Researcher: The target is a bacterial mRNA interferase: MKEQFDIWLVNLNPARGTEPGKIRPSVIIQTNLLNQVGHPSTLICPITSQISEDENILRVKVDQKETGLDQDSEILVDQIRALDNRRFLEKLGKISKEKALELQEKLKALMDF

The starting minibinder is: QATEDYSPEEQEEIYDEIERILKANPEELAKDGDKNSRRYYRRMYRRRGLPIPPGLEDDEDDEEQ

In silico complex, binder last:
């Protein structure tokens, strides 16, 4: 089953309507309280392979070796999306506890919590 | 695959959607820079019996699969 902080390959089409064929890694940020009861959508942050040079509040760096991703990547903290569960294609891995804590702190900061 | 939680009808719809993406613009998929996505596309082309587009079939990272 999908769990918080798992990394999944997801189908982002046709959610944008104009970007054919976008399938991308993403990290689940949704609470397992919802995941466990089969809530029909799942909150995620997309993951990009385009690495930024510096630390910033909008990015969390994740390593290939820690995650099961095919390359070093970054979580796009501010690009939160709710995806229909049918868009989840394949589990790729999960982020480390350290990166999960960093992600949680940046999400809180982003929302002034 | 995550599709085991879906009904047979839902699973078929998901795979039909993926096949539609594979057929719509193979050149665009071959240009995709995301290695996770590229590996998934190759796997799906093979599973669907479709020829893998030029530019997509050559990643050395596939030797690990």
């Amino acid at each position: 089953m999908k769990e918080q902080f798992d990394i999944w390959l997801v189908n982002l089409n046709p959610a944008r309507g104009t970007e054919p064929g976008k399938i991308r890694p993403s990290v689940i940020i949704q609470t397992n309280l919802l995941n466990q009861v089969g809530h029909p959508s799942t909150l995620i942050c997309p993951i990009t392979s385009q690495i930024s040079e510096d630390e910033n509040i909008l990015r969390v760096k994740v390593d290939q070796k820690e995650t099961g991703l095919d390359q070093d990547s970054e979580i796009l903290v501010d690009q939160i999306r709710a995806l229909d569960n049918r868009r989840f294609l394949e589990k790729l891995g999960k982020i480390s506890k350290e990166k999960a804590l960093e992600l949680q702190e940046k999400l809180k900061a982003l929302m002034d919590f | 695959q995550a599709t085991e939680d879906y009904s047979p009808e839902e699973q078929e719809e998901i795979y039909d959607e993926i096949e539609r993406i594979l057929k719509a613009n193979p050149e665009e998929l071959a240009k995709d820079g995301d290695k996770n996505s590229r590996r998934y596309y190759r796997r799906m082309y093979r599973r669907r019996g479709l020829p893998i587009p030029p530019g997509l079939e050559d990643d050395e990272d596939d030797e690990e699969q």

Modeller: All structures and mutation effects here are computed predictions, not measurements.

Researcher: Imagine a mutant that differs from the starting binder only by Ile14Val. How would its affinity compare?

Modeller: Predicted affinity is roughly unchanged. Ile14, in the binder's first helix, rests against the target's Arg86. Valine, one carbon shorter, only grazes Arg86 and Leu89, so a snug fit here seems dispensable. The starting design remains the incumbent.

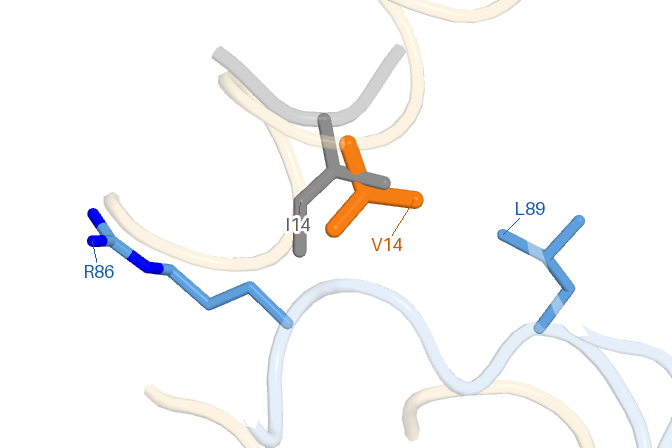
Ile14Val is shown near the target's Arg86 and Leu89, with the old side chain gray, the new one orange and target residues blue. Here and below, any dashes link polar atoms that lie close in one sampled model; the description keeps to bonds found in a majority of the models.

Researcher: Would Tyr40His impair recognition of the target?

Modeller: Yes, predicted recognition is severely impaired, and we keep Tyr40. From the binder's third helix, it lies against the target's Leu9, Ile23 and Leu89, a hydrophobic patch on the strands. The mutant has no reliable modelled placement, but the smaller, more polar histidine plausibly covers that patch poorly.

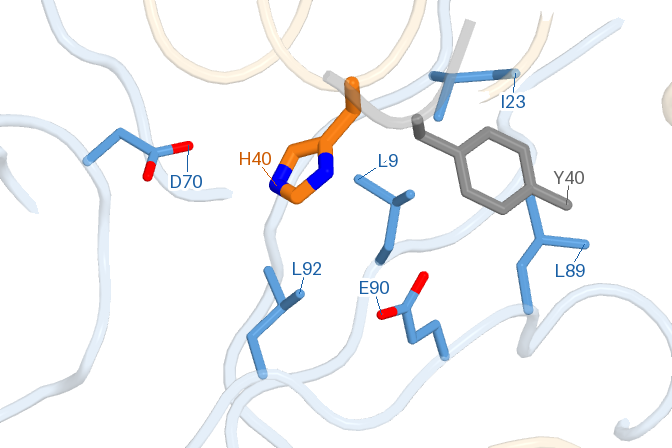
Tyr40His is shown with target residues including Leu9, Ile23 and Leu89.

Researcher: Is binding worse or better with Ala2Gly/Asn36Gln/Glu57Ala?

Modeller: Far worse in the prediction, so none is kept. In the incumbent, Ala2 touches the target's Trp8, and Glu57 has no lasting contact. Asn36, in the third helix, nestles among the target's Pro25, Asp70 and Leu92 and hydrogen-bonds to the Asp70 backbone. A longer glutamine might not fit, but with no dependable model and three simultaneous mutations, the cause stays open.

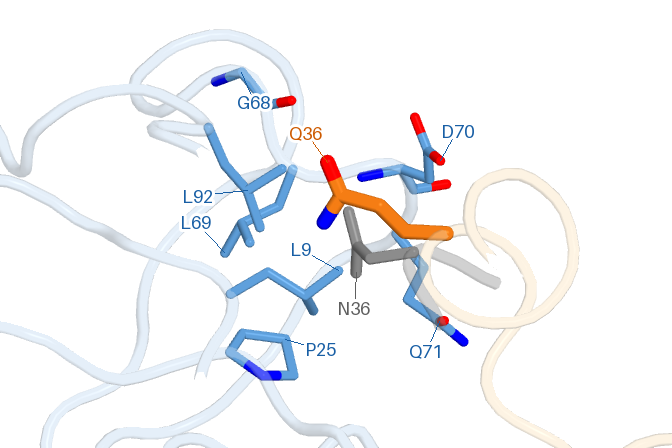
Asn36Gln is laid onto the earlier design's pose near the target's Pro25, Asp70 and Leu92.

Researcher: A colleague thinks Tyr6Phe binds more poorly than the incumbent. Is that so?

Modeller: No, predicted binding is comparable, and the incumbent stays. Tyr6, in the binder's opening loop, lies against the target's Asn85 and Arg86 and hydrogen-bonds to the Asn85 backbone. Phenylalanine loses that bond but keeps the packing, while the binder's Glu28 and Asn36 pick up the target's Pro20 and Leu69, respectively. The ring may matter more than its hydroxyl.

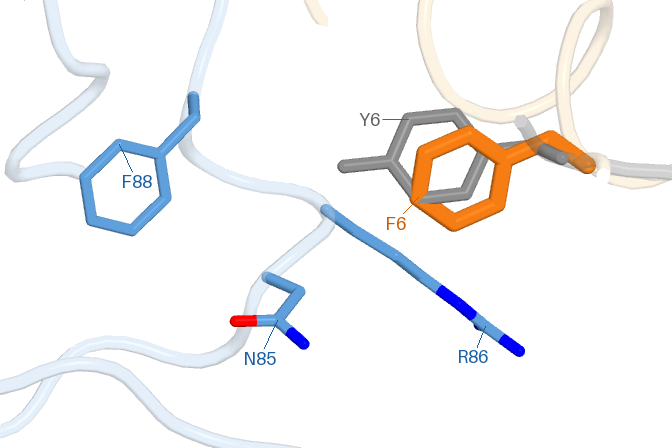
Tyr6Phe is shown with the target's Asn85, Arg86 and Phe88.

Researcher: Is Asp5Ile/Ser37Tyr/Arg39Phe bad news for binding?

Modeller: Yes, predicted binding suffers badly, and the mutant is dropped. Asp5 only brushes the target's Met1, but in the third helix Ser37 hydrogen-bonds to the target's Ile23 backbone and Arg39 forms a salt bridge with its Asp70. No convincing complex emerges. Tyrosine could crowd the serine's site and phenylalanine cannot form the bridge, though their effects cannot be separated.

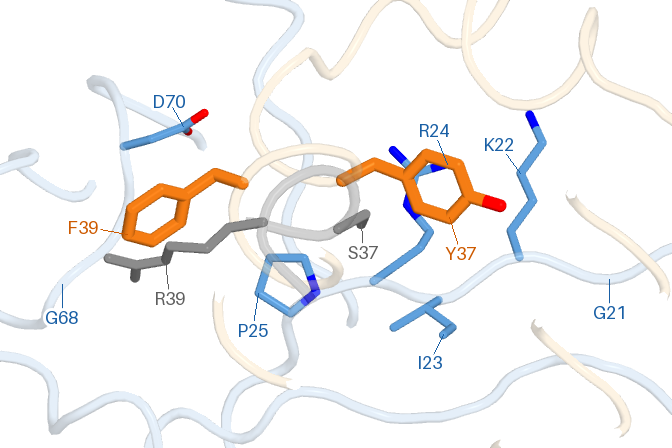
Ser37Tyr/Arg39Phe is shown with target residues including Ile23, Arg24 and Asp70.

Researcher: Is binding lost with Ala2Gly alone?

Modeller: No, it is predicted to improve, making this the incumbent. Alanine leans on the target's Trp8, whereas glycine only skims Trp8, Leu89 and Glu90. The binder's Gln1 gains a backbone-to-backbone hydrogen bond with the target's Lys91, and its Glu28 meets the target's Pro20. Glycine's flexibility may let the terminus settle along the target strand. The earlier triple's loss therefore probably involves its other mutations.

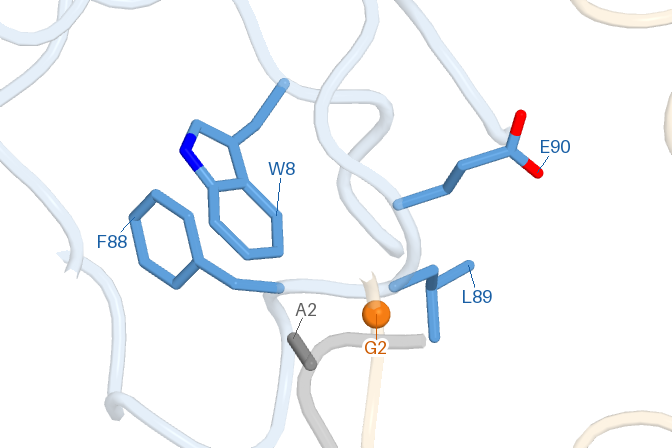
Ala2Gly is shown with the target's Trp8, Phe88, Leu89 and Glu90.

Researcher: How would affinity compare with Gln1Met/Asp32Arg/Tyr40Phe added to this incumbent?

Modeller: Predicted affinity is much lower, with no trustworthy arrangement, so we discard all three. Gln1 contacts the target's Lys91, the loop residue Asp32 forms a salt bridge with the target's Arg24, and Tyr40 covers the hydrophobic patch. Reversing the charge beside Arg24 is a plausible culprit, but the effect of losing Tyr40's hydroxyl is not isolated.

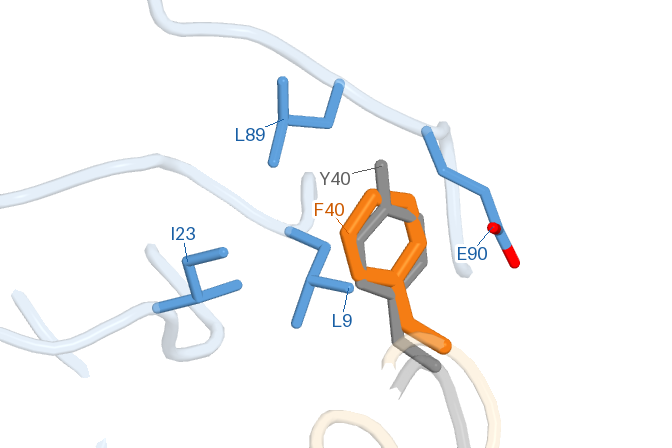
Tyr40Phe is shown with the target's Leu9, Ile23, Leu89 and Glu90.

Researcher: Suppose I say Glu63Asp would impair recognition. True?

Modeller: Not true; predicted recognition holds steady, and the incumbent stands. Neither residue engages the target consistently from the binder's acidic tail, and the charge is conserved. The binder's Glu28 loses touch with the target's Pro20 at no apparent cost.

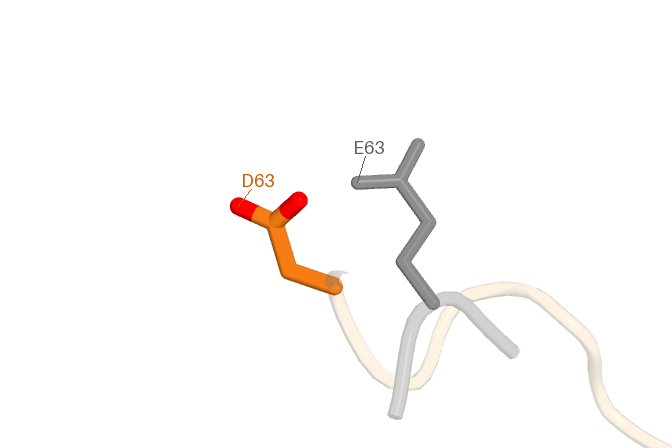
Glu63Asp is shown with no target residue close enough to draw.

Researcher: Does Asn36Asp make binding worse or better?

Modeller: Much worse in this prediction, so Asn36 stays. It sits among the target's Pro25, Leu69, Asp70 and Leu92, hydrogen-bonding to the Asp70 backbone. Aspartate is similar in size but brings negative charge near Asp70. That may be costly in this incumbent, though the mutant's placement is too uncertain to tell.

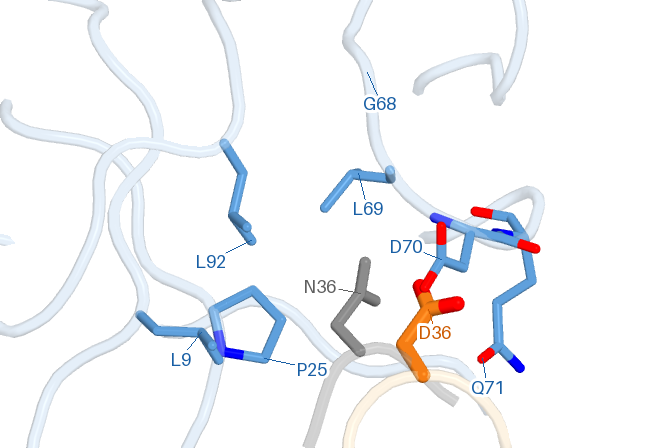
Asn36Asp is laid onto the earlier design's pose near the target's Pro25, Leu69, Asp70 and Leu92.

Researcher: Would my colleague be right that Gly2Gln/Lys35Tyr/Ser37Gln binds more poorly?

Modeller: Yes, far more poorly by prediction, and it is set aside. The mutant gives up the flexible Gly2 and alters the start of the third helix. There, Lys35 lies against the target's Gln71 and bonds to it through its own backbone, while Ser37 hydrogen-bonds to the target's Arg24 and Ile23 backbone. No clear binding mode results. Both mutants enlarging Ser37 fare badly, hinting at limited room, but each carries other mutations.

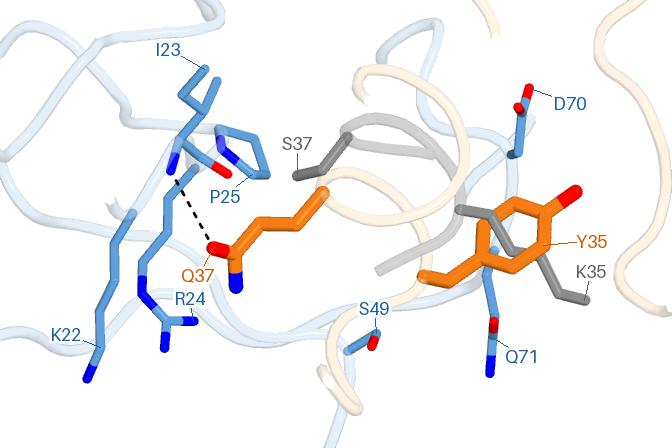
Lys35Tyr/Ser37Gln is shown with target residues including Ile23, Arg24 and Gln71.

Researcher: Frankly, is Asp32Trp bad news?

Modeller: Yes, modelled binding drops sharply, and we retain Asp32. Tryptophan replaces the carboxylate paired with the target's Arg24 with a bulky, neutral ring, and the binder finds no well-defined position. Together with the triple containing Asp32Arg, this suggests that a small acidic residue suits the site.

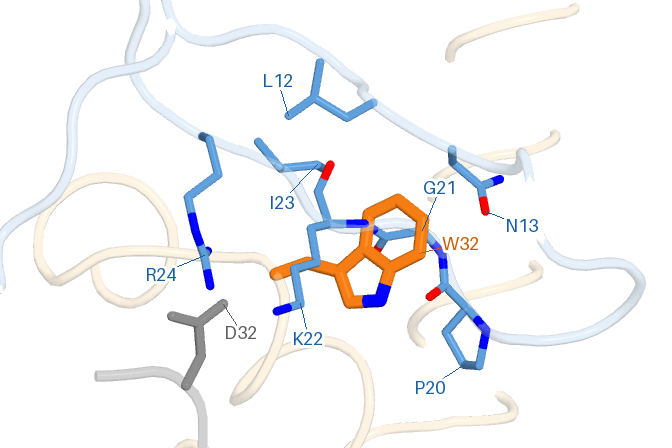
Asp32Trp is laid onto the earlier design's pose near target residues including Lys22, Ile23 and Arg24.

Researcher: Do we lose binding with Tyr41His?

Modeller: Yes, predicted binding declines steeply, so the incumbent holds. Tyr41, in the third helix, lies against the target's Ile23. The mutant's contacts cannot be read reliably, but as at position 40, histidine may offer too little nonpolar surface.

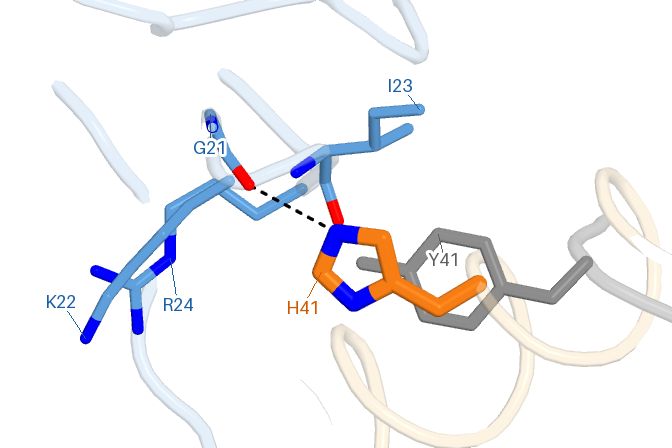
Tyr41His is shown with the target's Gly21, Lys22, Ile23 and Arg24.

Researcher: Picture the incumbent with Glu10Asp/Ile14Val/Asn36Lys. Where does affinity land?

Modeller: Far lower, as predicted, without a credible complex, and nothing carries forward. Glu10 grazes the target's Arg86 and Ile14 rests on it. Since Ile14Val alone is neutral in the starting design, suspicion falls more on fitting a long lysine into Asn36's site by the target's Pro25 and Asp70. That remains an inference.

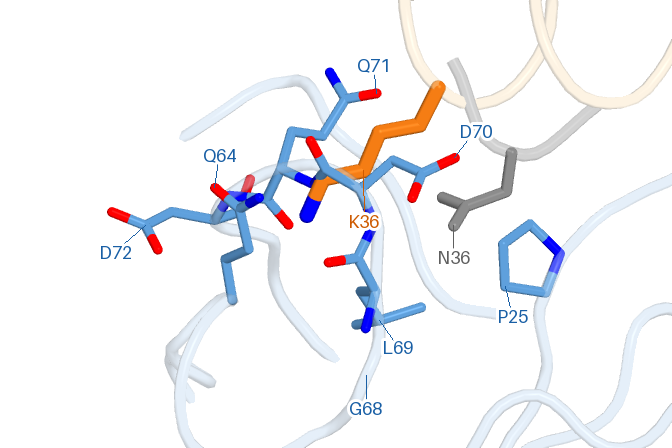
Asn36Lys is laid onto the earlier design's pose near target residues including Pro25, Leu69 and Asp70.

Researcher: True or false: Glu57Asp would impair recognition.

Modeller: False; predicted recognition stays level, and the incumbent is unchanged. This loop position in the binder's tail makes no persistent target contact with either acid, so shortening it probably leaves the interface alone.

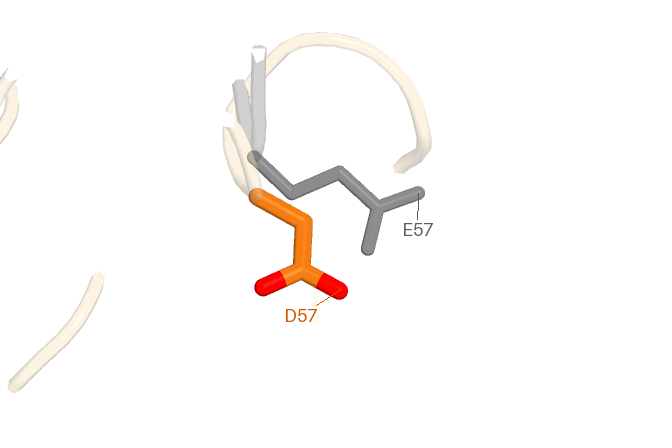
Glu57Asp is shown with no target residue within drawing range.

Researcher: Is binding worse or better with Ile21Met/Gly33Ser/Asp34Asn?

Modeller: Better in the prediction, and this becomes the incumbent. In the first helix, Ile21 touches the target's Asn13, whereas the flexible methionine reaches its Gly21 and hydrophobic Ile23. In the binder's loop, Ser33 adds a light touch on the target's Gln50 to glycine's on Ser49 and Gln71. Asn34 stays against the target's Pro25 while shedding a negative charge.

Elsewhere, the binder's Tyr6 gains a hydrogen bond to the Arg86 backbone, Asn36 gains another to Asp70, and Glu17 meets the target's Pro14. Gln1's bond with Lys91 disappears, as does packing by Tyr6 on Asn85 and Glu28 on Pro20. No single mutation can take the credit.

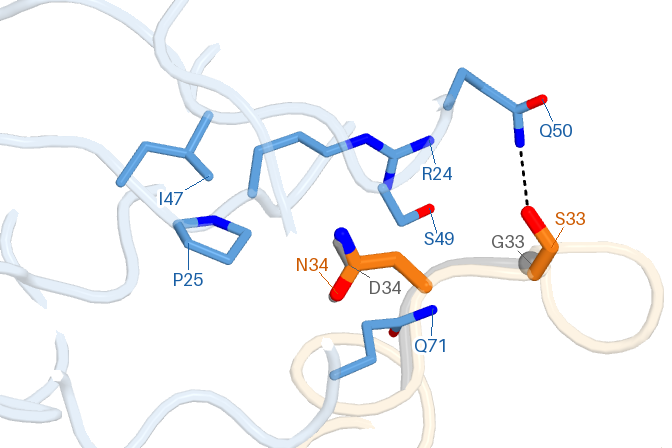
Gly33Ser/Asp34Asn is shown with target residues including Pro25, Ser49, Gln50 and Gln71.

Researcher: My colleague expects Asp5Leu to bind more poorly than this incumbent. Your opinion?

Modeller: The prediction sides with your colleague, by a wide margin, so Asp5 stays. It has no stable contact here, while leucine settles against the target's Lys2 and Trp8. The binder's Tyr6 trades its backbone partner Arg86 for Phe88 and regains packing with Asn85. Asn36 loses its extra bond to Asp70, and Glu17 leaves Pro14. The new hydrophobic contact may pull the binder out of a better arrangement.

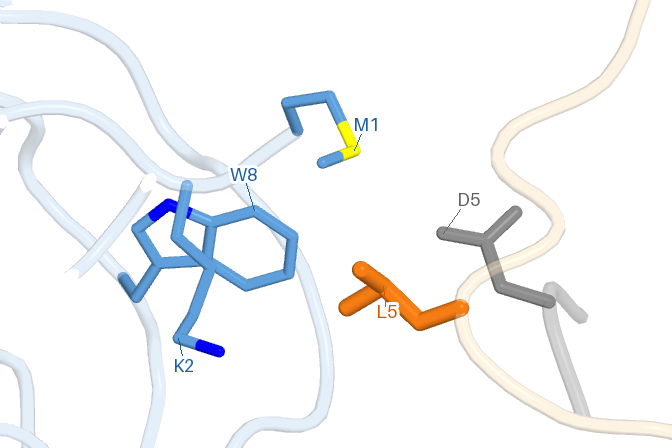
Asp5Leu is shown with the target's Met1, Lys2 and Trp8.

Researcher: Is Asn36Asp bad news on the present incumbent?

Modeller: No, good news: predicted binding rises, and this mutant takes over. Aspartate keeps the contacts with the target's Pro25, Leu69, Asp70 and Leu92, and the bond to the Asp70 backbone. It loses the extra bond to Asp70 and puts like charges close together, while the binder's Glu17 and Asn25 leave the target's Pro14 and Pro20. These contacts do not explain the gain.

The same mutation fares very badly before Ile21Met/Gly33Ser/Asp34Asn, so context matters. Perhaps removing the binder's nearby Asp34 charge makes another acid tolerable.

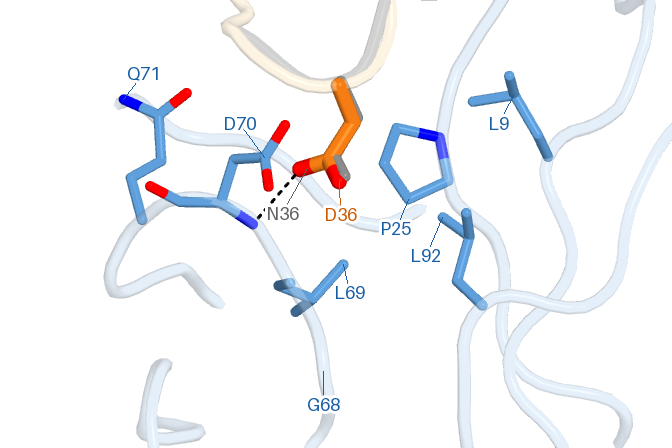
Asn36Asp is shown with target residues including Pro25, Leu69, Asp70 and Leu92.

Researcher: Is binding lost with Tyr6Leu?

Modeller: Yes, predicted binding declines, and Tyr6 is retained. Tyrosine lies against the target's Arg86 and hydrogen-bonds to the backbones of Asn85 and Arg86; leucine merely brushes Arg86. Since phenylalanine is tolerated in the starting design, the aromatic ring's reach and flat face are probably what leucine lacks.

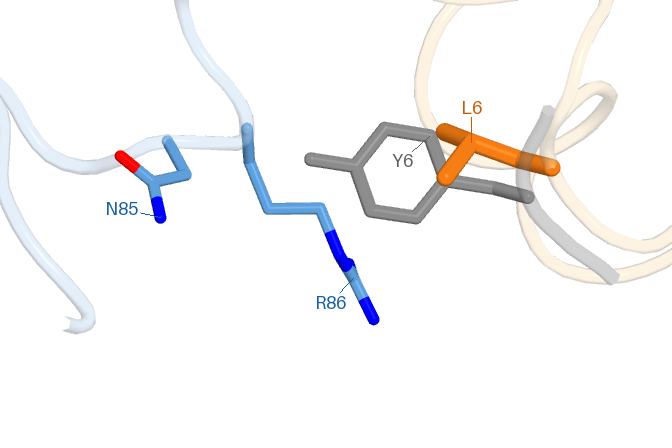
Tyr6Leu is shown with the target's Asn85 and Arg86.

Researcher: Which design is best overall?

Modeller: The one carrying Ala2Gly/Ile21Met/Gly33Ser/Asp34Asn/Asn36Asp, with a confidently modelled interface and far better predicted binding than the start: QGTEDYSPEEQEEIYDEIERMLKANPEELAKDSNKDSRRYYRRMYRRRGLPIPPGLEDDEDDEEQ

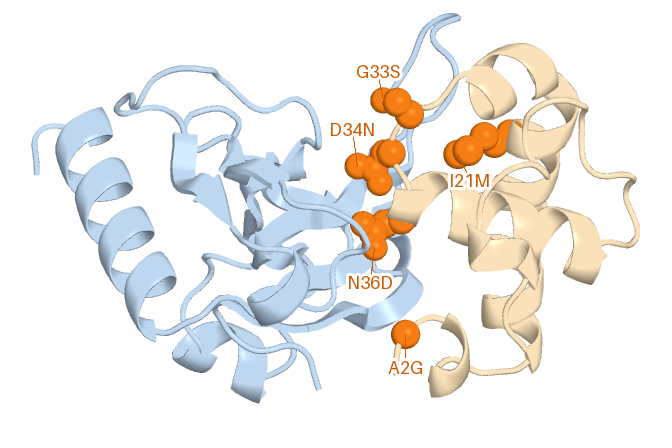
The final complex is shown with the target pale blue, the binder pale orange and side chains differing from the start as orange spheres.

Researcher: What does this target want from a binder?

Modeller: The predictions favor large aromatics at binder positions 40 and 41, covering the target's Leu9, Ile23 and Leu89, with Ile18 and Met21 alongside. They favor another aromatic at position 6 against Arg86, and glycine at position 2, beside Thr3's backbone pairing with the target's Leu89.

Around that core, complementary charges pair the binder's Asp32 with Arg24, Glu13 with Arg86, Arg39 with Asp70 and Arg43 with Glu90; of these, only Asp32 is mutated alone. Positions 36 and 37 appear to suit short polar side chains that bond to the target's backbone, with aspartate at 36 favored only alongside Met21, Ser33 and Asn34.

Conservative mutations at positions 14, 57 and 63 matter little. The predictions argue against histidine at 40 or 41, leucine at 5 or 6, replacing Asp32 with a bulky residue and, more tentatively, long side chains at 36 or 37.